# An antibody Fv against a DUF3572 protein

The surface this binder covers has two parts: a largely hydrophobic patch of helices with acidic residues at its edge, and a tryptophan-rich tail that ends the chain. It belongs to a DUF3572 domain-containing protein from Pseudorhodobacter sp., and the sequence here may be just one domain.

Target: MAGEKTDKARKSAETLGAQAFSWVADDADRLNAFMAMTGASPADVVKNINSAAFLGTVLDYVLTEDALVMAFCDSCNLPYAAVLQARGALPGGETWNWT

Starting Fv: VH: QVQLQQSGAELARPGASVKLSCKASGYKSTYDIAQWLKQRPGQGLEWIGAILIFDGETKFTQKFKDKATLTADKSSTTAYMQLSSLASEDSAVYYCARRHITDPDTFYWGQGTTLTVSS VL: QAVVTQESALTTSPGETVTLTCRSSTGAVTTSNLANWVQEKPDHLFTGLIGGTSNRQPGVPARFSGSLIGDKAALIITGAQTEDEAIYFCALSYNNQFVFGGGTKLTVL

This is the structural model for those sequences.
Amino acid sequence: MAGEKTDKARKSAETLGAQAFSWVADDADRLNAFMAMTGASPADVVKNINSAAFLGTVLDYVLTEDALVMAFCDSCNLPYAAVLQARGALPGGETWNWT
Amino acid sequence: QVQLQQSGAELARPGASVKLSCKASGYKSTYDIAQWLKQRPGQGLEWIGAILIFDGETKFTQKFKDKATLTADKSSTTAYMQLSSLASEDSAVYYCARRHITDPDTFYWGQGTTLTVSS
Amino acid sequence: QAVVTQESALTTSPGETVTLTCRSSTGAVTTSNLANWVQEKPDHLFTGLIGGTSNRQPGVPARFSGSLIGDKAALIITGAQTEDEAIYFCALSYNNQFVFGGGTKLTVL
Repeated sequence: MAGEKTDKARKSAETLGAQAFSWVADDADRLNAFMAMTGASPADVVKNINSAAFLGTVLDYVLTEDALVMAFCDSCNLPYAAVLQARGALPGGETWNWT
Repeated sequence: QVQLQQSGAELARPGASVKLSCKASGYKSTYDIAQWLKQRPGQGLEWIGAILIFDGETKFTQKFKDKATLTADKSSTTAYMQLSSLASEDSAVYYCARRHITDPDTFYWGQGTTLTVSS
Repeated sequence: QAVVTQESALTTSPGETVTLTCRSSTGAVTTSNLANWVQEKPDHLFTGLIGGTSNRQPGVPARFSGSLIGDKAALIITGAQTEDEAIYFCALSYNNQFVFGGGTKLTVL
């Protein structure tokens, strides 16, 4: 993907990723678990919050448990399949590892 | 602690089909990738293929594309492998190994299922 | 088709450091081959040890480590213990498919 034109799927995924981060950050336990999983400090979060790659890592956290996927999607009135689909449209998710 | 339970030993005749299962106990996720492996007596391991339980998408080694069919039951998080047109070379121990899609480094292994194909 | 090659057998003693290697027929092993190490103990008891070349699976003792050494993947056991006597398989990923080596039988005397 090059140039100024942004894939509609990529932009949708970035929006969903930002919603997921807001949801993660609204609960101290979720935020702490996310930072522990990724090794991110609060400074890393501030620096990278607009990065599509960072939003991919947020969705990776949400995907770690079915209960997290369901709770996030229910809070935003999203279908449960939306999280995995959005992950696939963000950096690092375009071709997932089968091994 | 996650434990994988595979179905019991199978005895089959040439030309038959058999369906093997792999079910997780403890915490389980529909975002697991279940992988299947074959080990013949005195041989190493062969990777057959994998399935994402959530949507049933699969990947196979070319050798096994016409031998194995992978399916999953999302509600029970159970993975299945059906082996068709059985021959003596299909006699082996078959393992499932599962990992979460977000954790490429952690695999849980089943105890294996022994398949014997004899006339 | 890629062939993955391991030592057939190695012998070590308790407390010694032993290195098991994993070679690819296609060239030097890189991190993109996602080297995996799996331990097999009697009665088909398989335990994952290392994934992604060097990432120790949770619960695996710290004496197990993985790396690239030269053009091979390596499993290093620092301070081997008698319970480490087992068969060790490596697997290398090619096109999102694992190819396994023949396994190394480690004897700890």

Every structure and binding outcome here is computed, not measured. Binder residues carry H: or L: for the heavy or light chain, numbered sequentially along each, and unprefixed residues are the target's. Each candidate is made from, and compared with, the baseline, the best design so far.

## The target's tail

Problem: H:Leu52, in CDR-H2, rests against Trp98. Is H:Leu52Phe likely to make the binder stickier?

Solution: No, predicted binding is about unchanged, so the baseline stays. The ring reaches Leu84 and Trp96 as well as Trp98, but H:Phe54 loses Ala81 and H:Arg99 loses its bond to Thr99. Gains and losses may cancel.

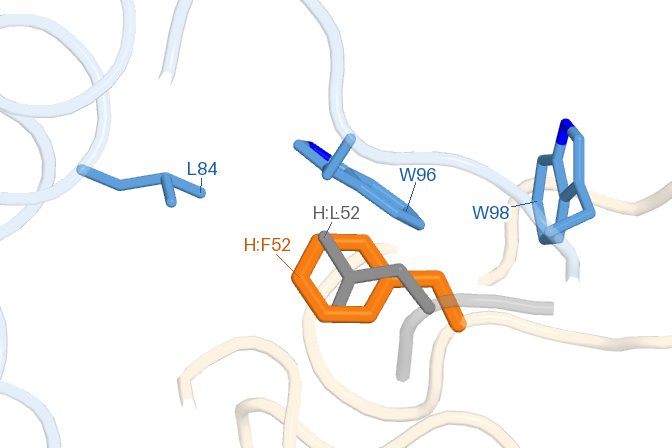
H:Leu52Phe beside Leu84, Trp96 and Trp98, with the old side chain gray, the new one orange and target residues blue. Only one of the repeated predictions is pictured each time, with dashes for its possible hydrogen bonds; the text follows the consensus of the predictions, so the two can differ.

Problem: In CDR-H3, H:Arg99 hydrogen-bonds to the backbone of Asn97 and Thr99, while H:Phe107 only grazes Thr99. Would you keep H:Arg99His + H:Phe107Lys or drop it?

Solution: Keep it; predicted binding improves, and this becomes the baseline. The histidine retains the Asn97 bond and lies against Thr99, whose backbone now bonds to the lysine. H:Pro104 also meets Asn97. A positive charge plausibly suits the chain's terminal carboxylate, though neither mutation is tested alone.

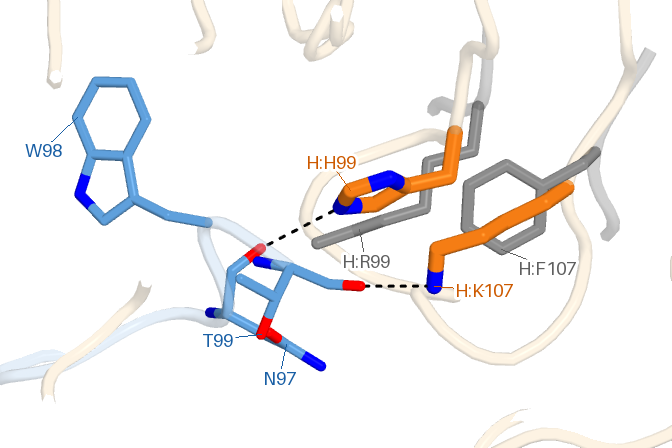
H:Arg99His + H:Phe107Lys with Asn97, Trp98 and Thr99.

Problem: H:Ile101 contacts Trp96, and L:Phe98, in CDR-L3, contacts Thr99. Does H:Ile101Val + L:Phe98Met improve binding, or is it a liability?

Solution: Neither; it is predicted to be neutral and is not adopted. The shorter valine only brushes Trp96, while methionine keeps the Thr99 contact. These positions seem to tolerate modest hydrophobic swaps.

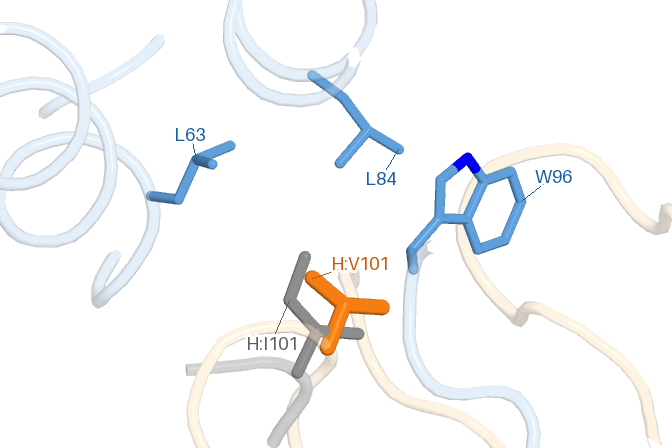
H:Ile101Val near Leu63, Leu84 and Trp96.

## The helical patch and the adjoining tail

Problem: H:Tyr31, in CDR-H1, lies against Leu63, Val69 and Leu84, and H:His99 holds Asn97 and Thr99. Rank H:Tyr31Lys + H:His99Tyr against the baseline: which binds more strongly?

Solution: The baseline, by a wide predicted margin. The lysine forms a salt bridge with Asp66 but gives up Val69 and Leu84, and the new tyrosine bonds along the tail's backbone. Added polar contacts may not repay lost hydrophobic cover, though either mutation could be responsible.

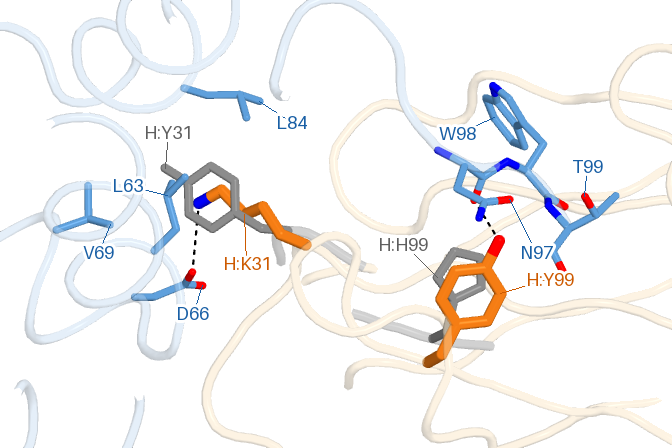
H:Tyr31Lys + H:His99Tyr with Leu63, Asp66, Val69, Leu84 and the tail from Asn97 to Thr99.

Problem: H:Ser29 hydrogen-bonds to the backbone of Leu63. What is your verdict on H:Ser29Leu: tighter, looser or the same?

Solution: Much looser, in the prediction. Leucine reaches Asp66, Met70 and Tyr80 and makes a backbone bond to Asp66, while H:Thr102 loses Asp60. Accommodating the larger side chain probably shifts the binder unfavorably, despite the new contacts.

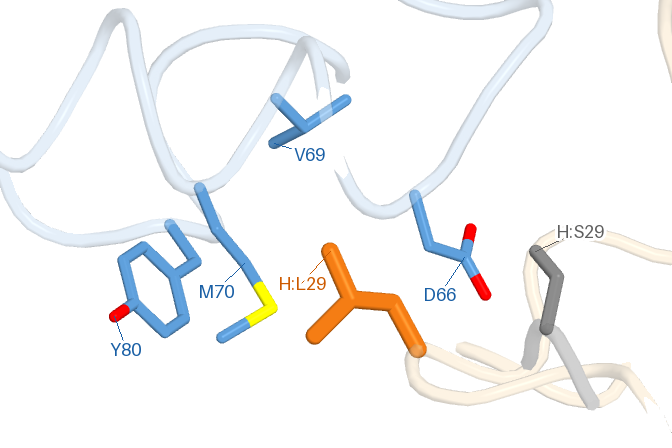
H:Ser29Leu near Asp66, Val69, Met70 and Tyr80, with the old binder laid onto the new pose.

Problem: H:Pro104 touches Asn97, and L:Asn96 touches Trp98. Is H:Pro104Gln + L:Asn96Tyr likely to make the binder stickier?

Solution: No, likely less sticky, so the baseline stands. Both contacts survive and the tyrosine adds Thr95, so the contacts do not explain the decline. Losing proline's rigidity is one possibility.

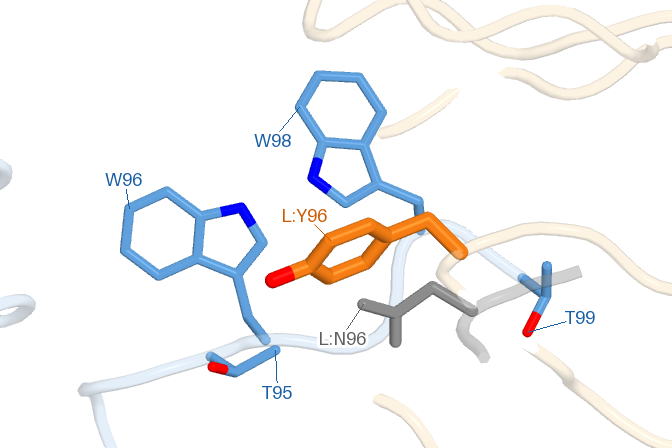
L:Asn96Tyr with Thr95, Trp96, Trp98 and Thr99.

Problem: H:Ser29 bonds to Leu63, and L:Phe98 sits against Thr99. Would you keep H:Ser29Asn + L:Phe98Trp or drop it?

Solution: Drop it; predicted binding suffers. Asparagine bonds to the Thr64 backbone instead, and tryptophan still meets Thr99. Even a polar replacement may be too large at H:29, but the bulkier tryptophan could share the blame.

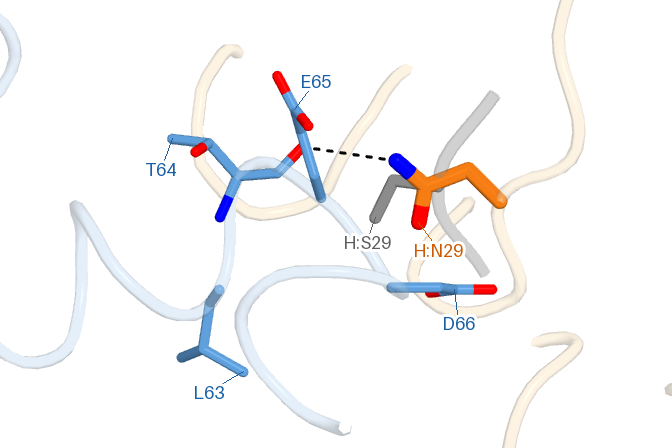
H:Ser29Asn beside Leu63, Thr64, Glu65 and Asp66.

Problem: Take H:Ser29 again, with its Leu63 bond, and H:Glu57, which flanks Trp98. Does H:Ser29Tyr + H:Glu57Phe improve binding, or is it a liability?

Solution: It is a severe predicted liability. The complex cannot be modelled reliably, leaving no new contacts to read. Crowding at H:29 would fit the leucine and asparagine results, although H:Glu57Phe may contribute.

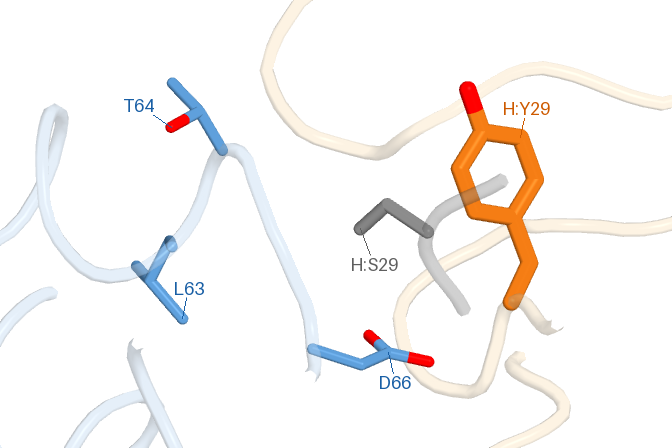
H:Ser29Tyr near Leu63, Thr64 and Asp66.

Problem: H:Phe54, in CDR-H2, covers Ala81 and Leu84. Which binds more strongly, H:Phe54Leu or the baseline?

Solution: The baseline is predicted to be far stronger. Leucine loses Ala81 and scarcely reaches Leu84. Being hydrophobic is apparently not enough here; the patch seems to need the ring's reach and breadth.

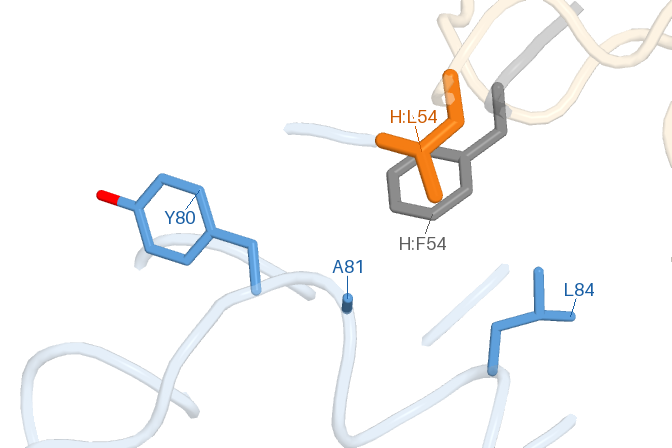
H:Phe54Leu with Tyr80, Ala81 and Leu84.

Problem: H:Tyr27 has no lasting target contact, while H:Tyr31 covers Leu63, Val69 and Leu84. Is H:Tyr27Lys + H:Tyr31Arg tighter, looser or the same?

Solution: Far looser, as modelled. The lysine just skims Glu65. Arginine pairs with Asp66, touches Val69 and bonds to the Tyr80 backbone, but leaves Leu63 and Leu84, and H:Phe54 loses Leu84 too. Again a salt bridge seems a poor trade for hydrophobic contact, though H:31 is not changed alone.

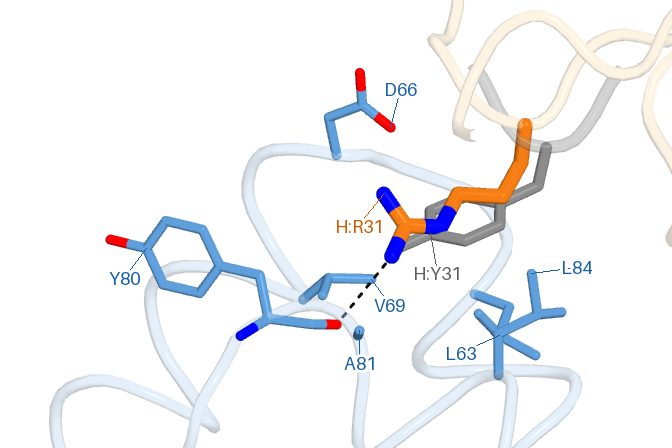
H:Tyr31Arg among Leu63, Asp66, Val69, Tyr80, Ala81 and Leu84.

## The CDR-L1 and CDR-H1 loops

Problem: L:Leu34, in CDR-L1, only brushes Asn97 and Thr99. Is L:Leu34Phe likely to make the binder stickier?

Solution: No, likely unchanged, and the baseline stays. The ring merely skims Asn97, while H:Gln35 gains a bond to Thr99. This position is probably too peripheral for extra bulk to matter.

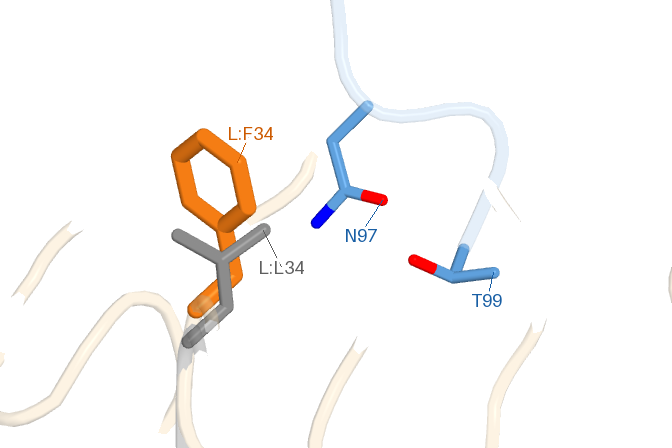
L:Leu34Phe near Asn97 and Thr99.

Problem: Return to H:Tyr31 and its contacts with Leu63, Val69 and Leu84. Would you keep H:Tyr31Asp or drop it?

Solution: Drop it; predicted binding suffers badly, and no dependable complex emerges. Aspartate would put a short, negative side chain on a hydrophobic patch beside Asp66. With lysine and arginine also in much weaker candidates, the common loss appears to be the ring.

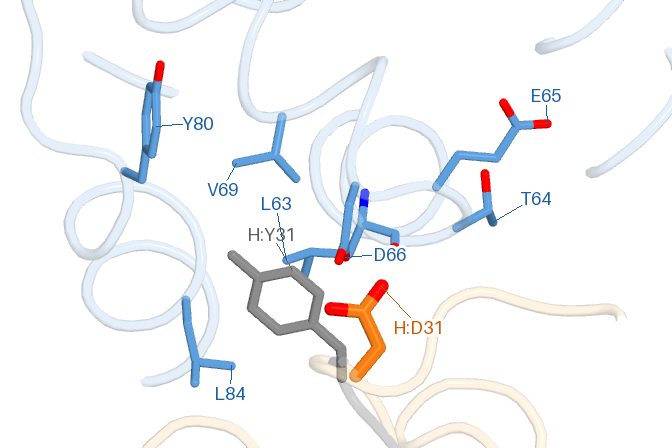
H:Tyr31Asp, laid onto the earlier design's pose, near Leu63, Asp66, Val69 and Leu84.

Problem: H:Lys28, in CDR-H1, makes no steady contact with the target. Does H:Lys28Gly improve binding, or is it a liability?

Solution: It improves predicted binding and becomes the baseline. Glycine has no steady contact either, but H:Ser29 switches its bond from Leu63 to Asp66, and H:Tyr31 gains Asp66. Glycine's flexibility may let the loop settle better. The same shifts accompany H:Phe54Leu, however, so they alone do not explain the gain.

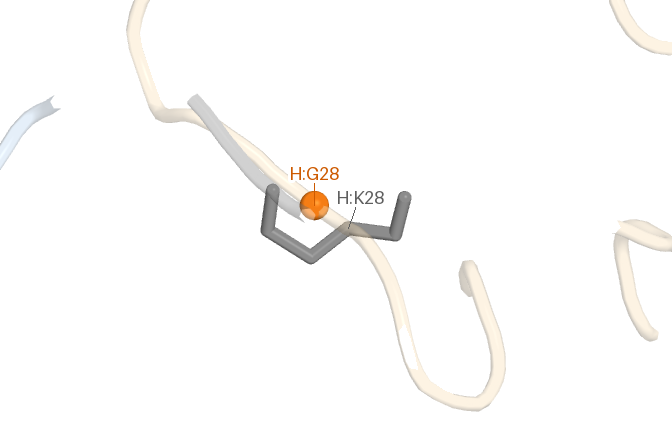
H:Lys28Gly, with no target residue close enough to be drawn.

## The contacts around Trp98, Thr99 and Asp66

Problem: H:Leu52 still rests against Trp98. Which binds more strongly, H:Leu52Asn or the baseline?

Solution: The baseline, by far, in the prediction. Asparagine touches Trp96 instead of Trp98, and H:Tyr31 loses Asp66. Since phenylalanine is tolerated here, the tryptophans probably need a sizeable nonpolar neighbor.

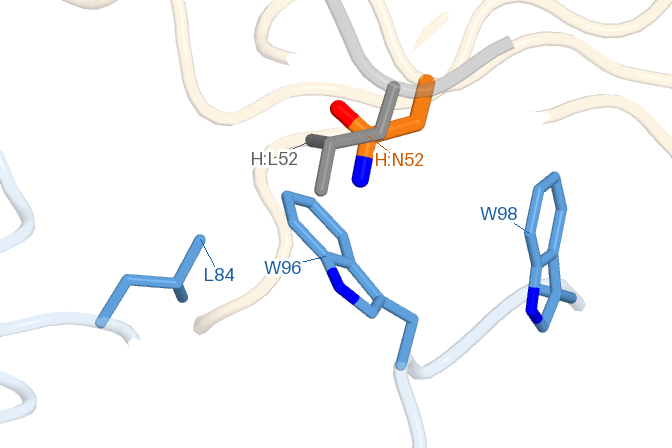
H:Leu52Asn with Leu84, Trp96 and Trp98.

Problem: H:Leu52 contacts Trp98, and H:Lys107 bonds to the Thr99 backbone. Is H:Leu52Pro + H:Lys107Ile tighter, looser or the same?

Solution: Predicted to be much looser, with no trustworthy binding arrangement. Proline may distort CDR-H2, and isoleucine cannot make lysine's side-chain hydrogen bond. Either could undo the hold on the tail.

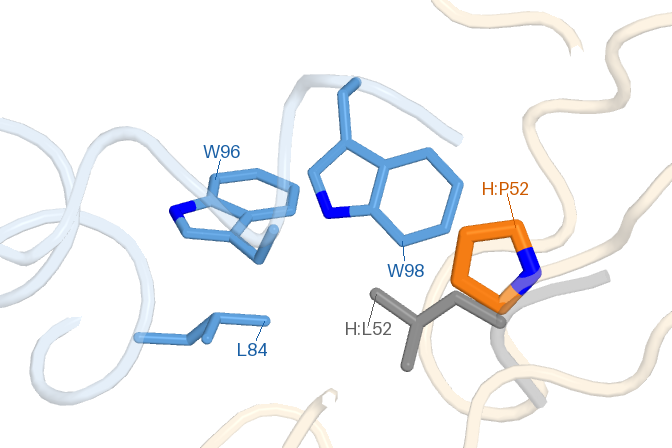
H:Leu52Pro near Leu84, Trp96 and Trp98.

Problem: H:Thr30 lies against Asp66 and bonds to it through both backbone and side chain. L:Asn36, in CDR-L1, has no steady target contact. Is H:Thr30Ala + L:Asn36Val likely to make the binder stickier?

Solution: Yes, likely stickier, and it becomes the baseline. Alanine keeps the backbone bond, so the hydroxyl appears dispensable. Valine stays off the target, yet H:Gln35 now touches and bonds to Thr99, and H:Leu52 gains Trp96. The tail may seat better, though neither mutation can be credited alone.

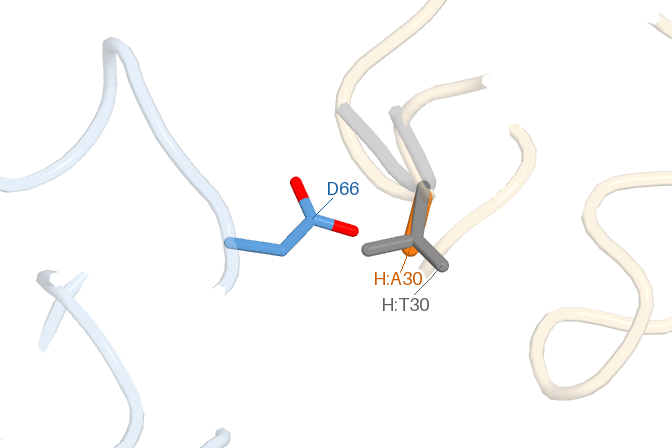
H:Thr30Ala beside Asp66.

Problem: In CDR-L3, L:Ser93 touches and hydrogen-bonds to Thr99, while L:Asn96 touches Trp98 and bonds to the backbone of Trp96 and Trp98. Would you keep L:Ser93Asp + L:Asn96Ser or drop it?

Solution: Keep it; predicted binding improves, giving a new baseline. Aspartate preserves the Thr99 contacts, and serine stays against Trp98 without the backbone bonds. A carboxylate may accept Thr99's hydrogen bond more strongly, but the contacts do not explain the gain or separate the mutations.

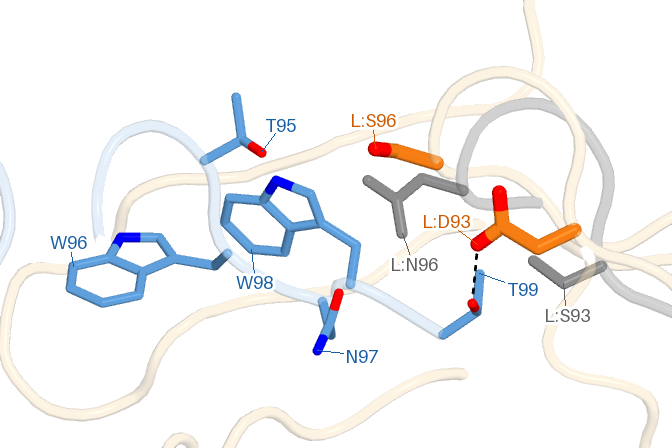
L:Ser93Asp + L:Asn96Ser along the tail from Thr95 to Thr99.

## What this target wants

That last candidate is the best overall, with a confidently modelled interface and far better predicted binding than the start. It carries H:Lys28Gly + H:Thr30Ala + H:Arg99His + H:Phe107Lys + L:Asn36Val + L:Ser93Asp + L:Asn96Ser.

Final Fv: VH: QVQLQQSGAELARPGASVKLSCKASGYGSAYDIAQWLKQRPGQGLEWIGAILIFDGETKFTQKFKDKATLTADKSSTTAYMQLSSLASEDSAVYYCARHHITDPDTKYWGQGTTLTVSS VL: QAVVTQESALTTSPGETVTLTCRSSTGAVTTSNLAVWVQEKPDHLFTGLIGGTSNRQPGVPARFSGSLIGDKAALIITGAQTEDEAIYFCALDYNSQFVFGGGTKLTVL

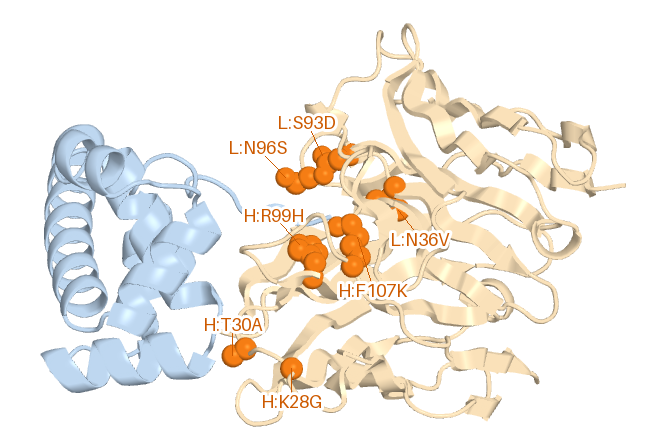
The final complex, with the target pale blue, the binder pale orange and side chains that differ from the start as orange spheres.

On the helices, the predictions favor aromatic rings: tyrosine at H:31 over Leu63, Val69 and Leu84, and phenylalanine at H:54 over Ala81 and Leu84. Near Asp66 they favor small residues, with glycine at H:28 and with H:Ser29 and the H:Ala30 backbone supplying hydrogen bonds.

At the tail, they favor leucine or phenylalanine at H:52 against the tryptophans, and polar partners for Asn97 and Thr99: H:Gln35, H:His99, H:Lys107 and L:Asp93. The last three arrive in paired mutations, so their individual worth is uncertain.

The predictions argue against charge at H:31, larger side chains at H:29, shrinking H:Phe54, and asparagine or proline at H:52. Above all, they discourage giving up hydrophobic cover to win a salt bridge with Asp66.